Student: How does a binder grip a site where acidic side chains, which favor water, lie among greasy and aromatic ones, which avoid it? The target is a DUF4288 domain-containing protein from an unclassified Caudoviricetes virus, possibly just one domain of it.

Target: MGWSIALIQNTVVVPEEERMAVAKKLIKVTDKFWDVDETISGVDAMNVVFYGGKLEFDGDDMEHMDYVTGNDEACAALAAAGATGRLTFGSLEGDNRGTFWGVEFASGHYRRLRATTADINWNIGTSIPA

Starting minibinder, 88 residues: PNISRKRAKLEFKQAIRQFAYKNGIPELSPRQKSIIADISDLLVDSLFEGADNEDEIREYIRALGLSDAQVDELMANLDEEEEELASE

Predicted structure:
Amino acid sequence: MGWSIALIQNTVVVPEEERMAVAKKLIKVTDKFWDVDETISGVDAMNVVFYGGKLEFDGDDMEHMDYVTGNDEACAALAAAGATGRLTFGSLEGDNRGTFWGVEFASGHYRRLRATTADINWNIGTSIPA
Amino acid sequence: PNISRKRAKLEFKQAIRQFAYKNGIPELSPRQKSIIADISDLLVDSLFEGADNEDEIREYIRALGLSDAQVDELMANLDEEEEELASE
Repeated sequence: MGWSIALIQNTVVVPEEERMAVAKKLIKVTDKFWDVDETISGVDAMNVVFYGGKLEFDGDDMEHMDYVTGNDEACAALAAAGATGRLTFGSLEGDNRGTFWGVEFASGHYRRLRATTADINWNIGTSIPA
Repeated sequence: PNISRKRAKLEFKQAIRQFAYKNGIPELSPRQKSIIADISDLLVDSLFEGADNEDEIREYIRALGLSDAQVDELMANLDEEEEELASE
């Protein structure tokens, strides 16, 4: 996977009381967080996965920016924790440029999203003379 | 020290991020994340190589958007963290 993916949208909210448990679960089921072992506290796990209560995608702590959307166990863990909102990424380079994917959480469930540039609905501005 | 370089970097990064959140930075920009990674690398070099990077670290902390007083406070916290990690 190239370095050309970008976070497009992250409106995901996890209830505060669930964040510590889901952070530990995410570290375990994704296995994408280096230098994190069984001695990590729940507080430290939460601080690796979240910043200020927002789910974070920081390359230094993880192998890939999108460690969630393609992993059914991660998505299920977030859904079971009561996550709501949308997490989407896009490919900006290479053969897959102009493709977008993600997941939406609601009501203890998740659903996958996908789109391409063909799905863009442009707002058309006024014509400006030369 | 007994701690690995990678684990020490994680500890320094967490300390800086926690301080930033408490001090009025509710979200981190890509630039700020890069700065925090750079600070953490300098602290690891100080811990393992004995490098004296204080002036450079202060400049990076300032670039996060923190006041002079906040820079002093974070530096003191990071010095304590470094001492704790060196003793483990």

Tutor: It has to pay for the water it displaces with well-placed polar partners and close packing. All structures here are computed, and the binding outcomes are judged from them, not measured. Each step changes the incumbent, the best design so far.

Student: In the binder's first helix, Arg17 packs against target Tyr51 and forms a salt bridge with Asp58. Is Arg17Gln tolerated without loss of affinity?

Tutor: No, predicted affinity falls, and no reliable pose emerges. Glutamine is shorter and neutral, and may replace neither the charge pairing nor the packing.

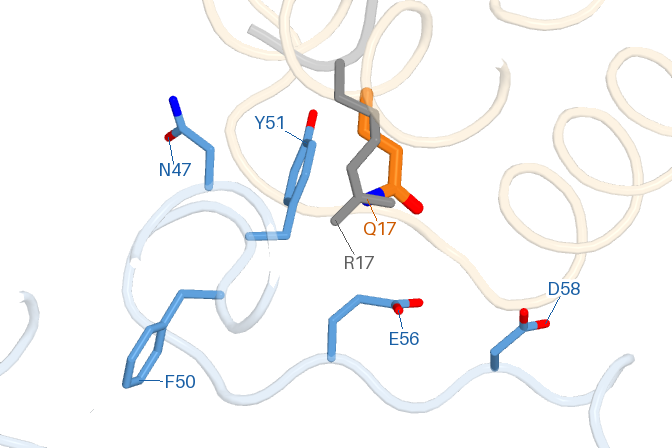
Arg17Gln near target Tyr51 and Asp58, with the old side chain gray, the new one orange and target residues blue. Only one of the repeated predictions is pictured each time, with dashes for its possible hydrogen bonds; a bond that most other predictions lack is treated as absent in the text.

Student: Gln14, in the same helix, only grazes target Asp44, Asn47 and Val48. Does Gln14Ser make a better binder?

Tutor: Yes, a far better one in the predictions, and it becomes the incumbent. Serine hydrogen-bonds to Asp44 and Asn47, while binder Leu10 gains packing on Val48 and binder Lys33 on Asp58. The small side chain probably lets the helix settle closer.

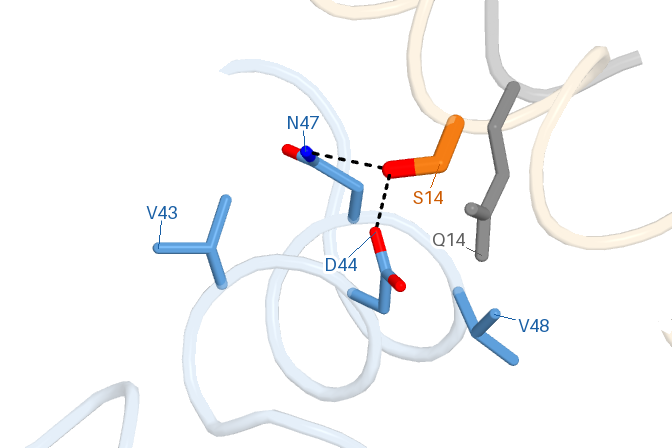
Gln14Ser with target Asp44, Asn47 and Val48.

Student: Tyr21, further along, packs on target Tyr51 and Gly52 and makes a backbone hydrogen bond to Tyr51. Does the Tyr21Asp variant bind more tightly or more loosely?

Tutor: Far more loosely, by prediction. Aspartate keeps the Tyr51 contacts and hydrogen-bonds to the Gly52 backbone, so contacts alone don't explain it. A negative charge may be costly against this acidic target.

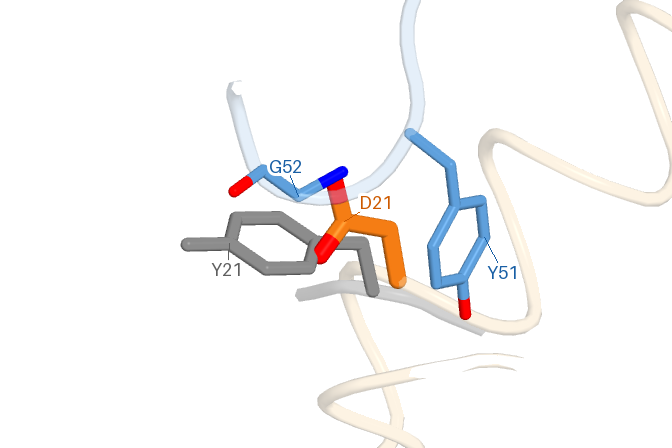
Tyr21Asp with target Tyr51 and Gly52.

Student: Binder Ser14 hydrogen-bonds to target Asp44 and Asn47. Does Ser14Phe bring stronger binding?

Tutor: No, modelled binding weakens greatly. The ring packs on Asn47 and Val48, but the hydrogen bonds vanish. This spot seems to suit something small and polar.

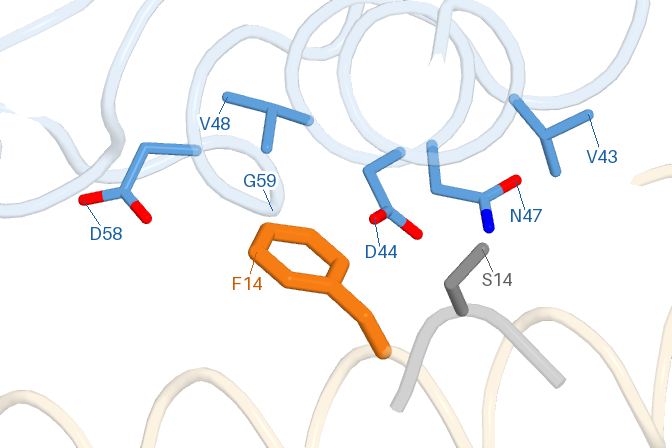
Ser14Phe with target Asp44, Asn47 and Val48.

Student: In the first helix, Lys13 now forms a salt bridge with target Asp60, and Ala20 brushes Tyr51. Lys13His with Ala20Tyr: keep or toss?

Tutor: Toss; predicted binding is much worse, with no trustworthy pose. Losing the positive charge could hurt, as could crowding Tyr51, but the pair can't be separated.

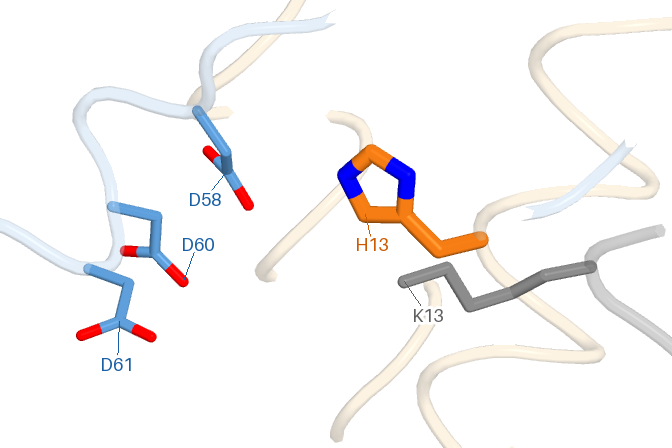
Lys13His with target Asp58, Asp60 and Asp61.

Student: Binder Leu10 sits against target Val36, Ile40 and Val48, and Tyr21 against Tyr51 and Gly52. Is Leu10Val with Tyr21Met tolerated?

Tutor: No, computed affinity drops sharply and the pose is uncertain. Valine may be too short for that hydrophobic patch, though this step can't assign blame.

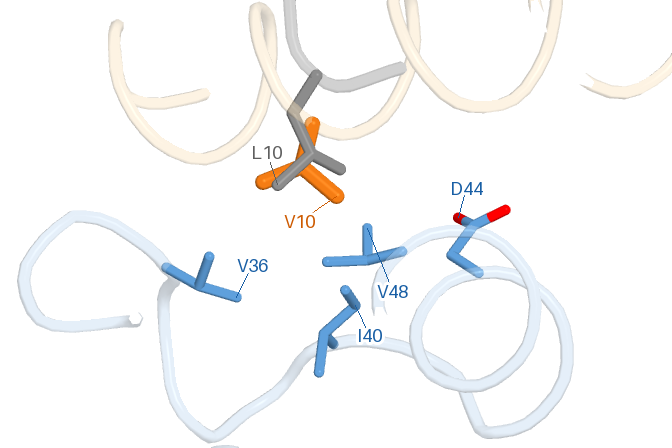
Leu10Val with target Val36, Ile40 and Val48.

Student: With Leu10 still on that patch, does Leu10Met alone make a better binder?

Tutor: No, a worse one is predicted. Methionine reaches target Val36 and Val48 but loses Ile40. Leucine's branched shape probably fits better than a flexible chain.

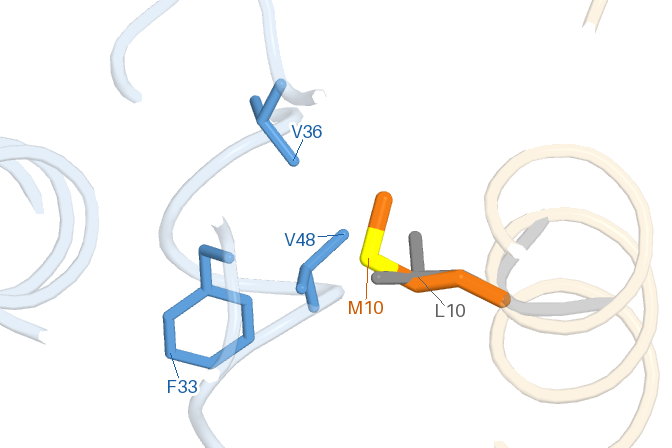
Leu10Met with target Phe33, Val36 and Val48, the old binder laid onto the new pose.

Student: Ala20 and Pro26, in the binder loop after the first helix, hardly touch target Tyr51. Is binding tighter or looser with Ala20Phe and Pro26Phe?

Tutor: Much looser, the predictions say, and they settle on no pose. The added rings may crowd Tyr51, or losing proline may disturb the loop.

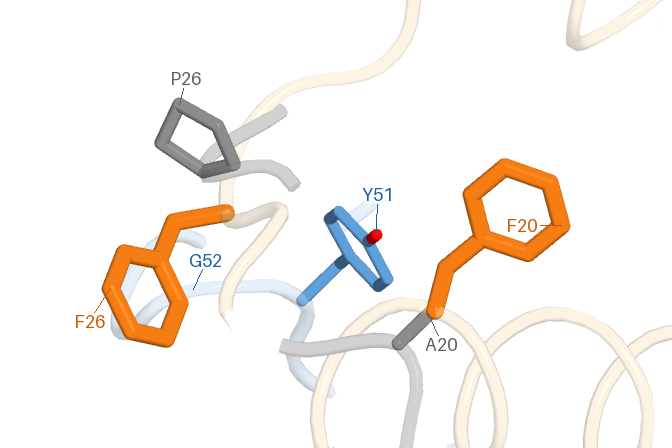
Ala20Phe and Pro26Phe with target Tyr51 and Gly52.

Student: Ala37, in the binder's second helix, packs on target Asp60. Does Ala37Asn strengthen binding?

Tutor: Yes, stronger binding is expected, and it is carried forward. Asparagine still packs on Asp60, and binder Arg7 gains a hydrogen bond to the backbone of target Thr39. An amide may be a better neighbor for a carboxylate than a methyl is.

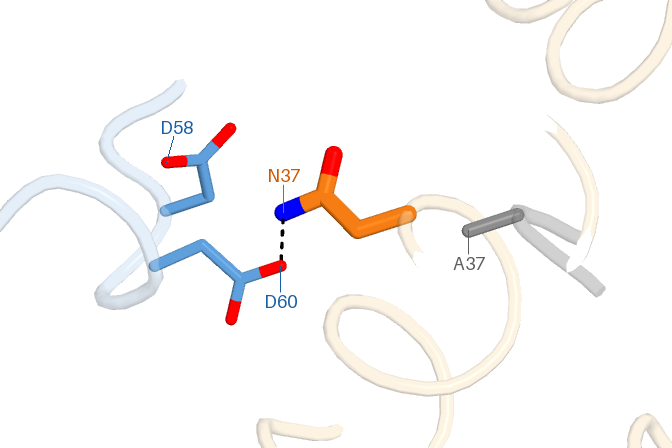
Ala37Asn with target Asp58 and Asp60.

Student: Binder Tyr21 still lies on target Tyr51 and Gly52, and Pro26 just skims Tyr51. Tyr21Gln with Pro26Lys: keep or toss?

Tutor: Keep both; predicted binding improves. Glutamine holds the Tyr51 contacts and hydrogen-bonds to the Gly52 backbone, as aspartate did, but without the charge. Lys26 makes only glancing contact, though its charge may suit the target. Binder Asn37 also gains a hydrogen bond to the Asp58 backbone. Neither change can take sole credit.

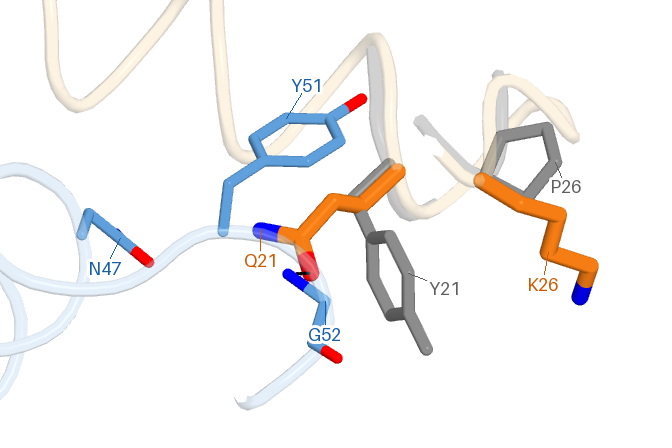
Tyr21Gln and Pro26Lys with target Asn47, Tyr51 and Gly52.

Student: Binder Ala20 grazes target Tyr51, and Ile25 in the loop makes a backbone hydrogen bond to it. Is Ala20Lys with Ile25Glu tolerated?

Tutor: No, the modelled loss of affinity is large, with no dependable pose. Charges may sit badly around that ring. Each larger residue at position 20 has fared poorly, but always alongside another change.

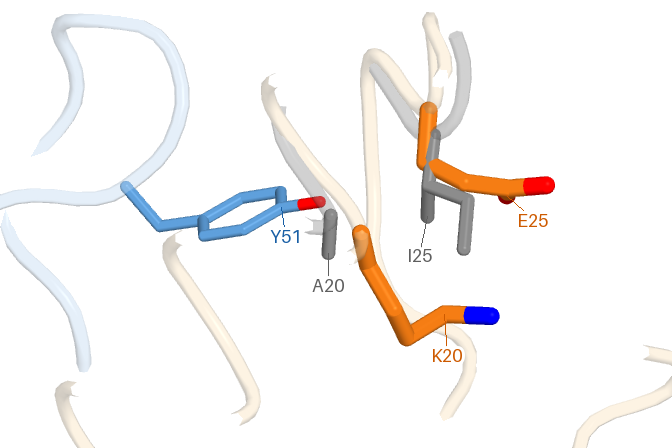
Ala20Lys and Ile25Glu with target Tyr51.

Student: Leu28, in that loop, packs on target Tyr51. Does Leu28Ile make a better binder?

Tutor: No, a far worse one by prediction, without a credible pose. Isoleucine is just as greasy but branches nearer the backbone, so shape probably matters here.

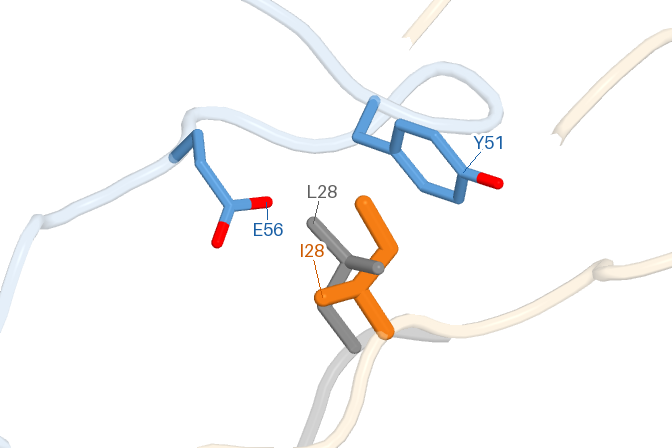
Leu28Ile with target Tyr51 and Glu56.

Student: Binder Leu10 now touches target Phe33, Val36 and Val48. Does Leu10Phe bind more tightly or more loosely?

Tutor: Far more loosely in the computation, which leaves the pose unresolved. The ring is probably too bulky for a space that leucine fills well.

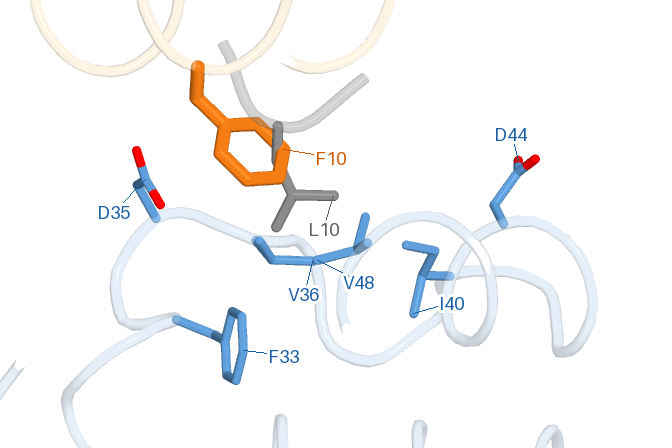
Leu10Phe with target Phe33, Val36 and Val48.

Student: Binder Arg17 now hydrogen-bonds to the backbone of target Asn47 and Val48, packs on Val48, Tyr51 and Glu56, and pairs with Asp58. Gln21 contacts Tyr51 and the Gly52 backbone. Do Arg17His and Gln21Met bring stronger binding?

Tutor: Yes, predicted binding strengthens, and both enter the incumbent. His17 keeps only the Asn47 bond and Tyr51 packing; Met21 keeps the Tyr51 contacts but loses the Gly52 bond. Binder Ser4 gains a hydrogen bond to the Asp35 backbone, while Lys13 loses its Asp60 salt bridge and Asn37 its Asp58 bond.

The contacts don't readily explain the gain. A ring and a greasy chain may fit Tyr51 better, with histidine offering a flat face that glutamine at 17 lacked. Met21 doing well here also points suspicion at Leu10Val in the earlier pair.

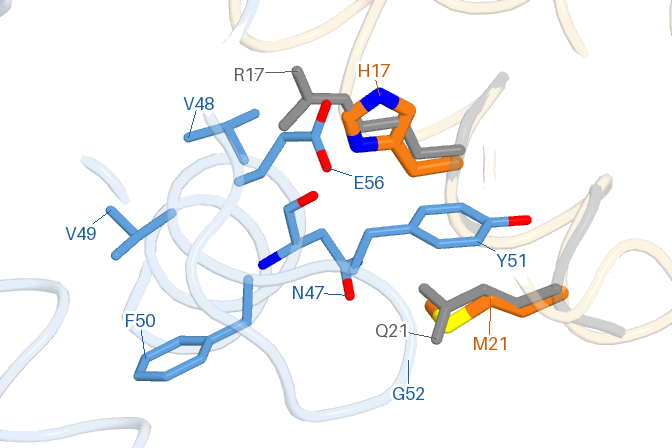
Arg17His and Gln21Met with target Asn47, Val48, Tyr51 and Gly52.

Student: Arg7, in the first helix, forms a salt bridge with target Asp37 and packs on Ile40. Asp41, in the second, has no steady contact. Arg7Ala with Asp41Gly: keep or toss?

Tutor: Either; predicted binding is about the same, so the incumbent stays. Ala7 packs on target Val36, and Gly41 makes no lasting contact. The bonds from binder Lys13 to Asp60 and Asn37 to Asp58 return, perhaps offsetting the lost salt bridge.

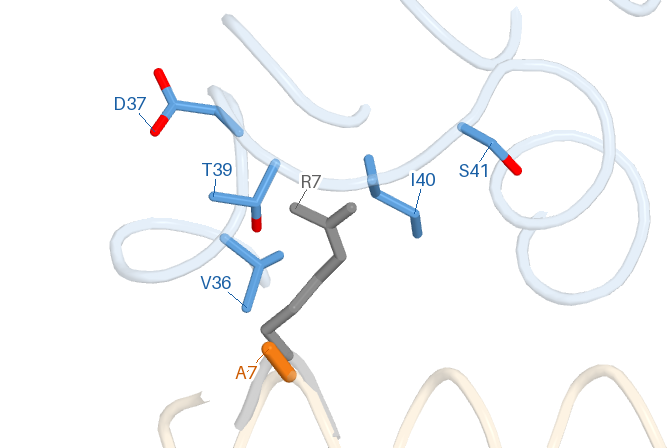
Arg7Ala with target Val36, Asp37 and Ile40.

Student: Binder Asp41 still has no regular partner on the target. Is Asp41Lys tolerated?

Tutor: Yes, with predicted affinity essentially unchanged, and it isn't adopted. Lys41 forms a salt bridge with target Asp60, and binder Lys13 gains packing on Val48. An exposed ion pair may barely repay the water it displaces.

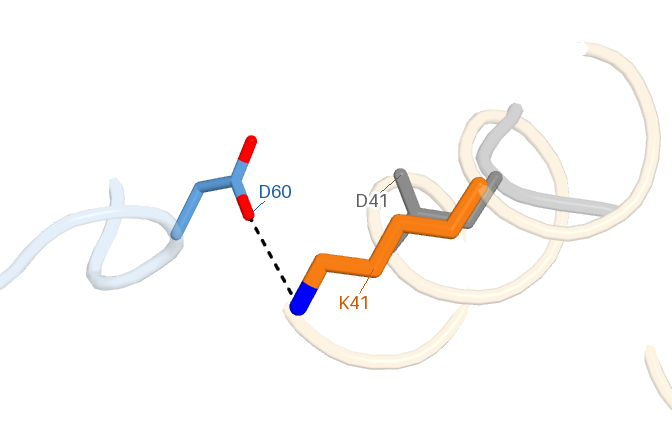
Asp41Lys with target Asp60.

Student: Which design is best overall?

Tutor: The one differing from the start by Gln14Ser, Arg17His, Tyr21Met, Pro26Lys and Ala37Asn. It is predicted to bind far better, with a confidently modelled interface.

Final design: PNISRKRAKLEFKSAIHQFAMKNGIKELSPRQKSIINDISDLLVDSLFEGADNEDEIREYIRALGLSDAQVDELMANLDEEEEELASE

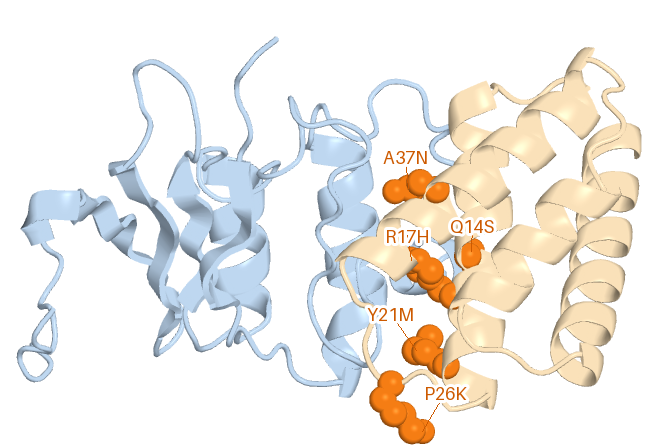
The final complex, with the target pale blue, the binder pale orange and side chains that differ from the start as orange spheres.

Student: So what does this target want from a binder?

Tutor: The predictions favor leucine at binder position 10, against target Phe33, Val36 and Val48, and a small hydrogen-bonding residue, serine, at 14, against Asp44 and Asn47. They favor enclosing target Tyr51 with histidine at 17, alanine at 20, an uncharged chain such as methionine at 21, the backbone at 25 and leucine at 28, though His17 and Met21 improved the design only as a pair.

Around these, binder Arg7, Lys13 and Lys33 pair with target Asp37, Asp58 and Glu56, and asparagine is preferred to alanine at 37. Salt bridges appear negotiable, since adding one at 41 brings no predicted gain. The predictions argue against bulk at 14, aspartate at 21, glutamine at 17, reshaping either leucine and, less certainly, large side chains at 20.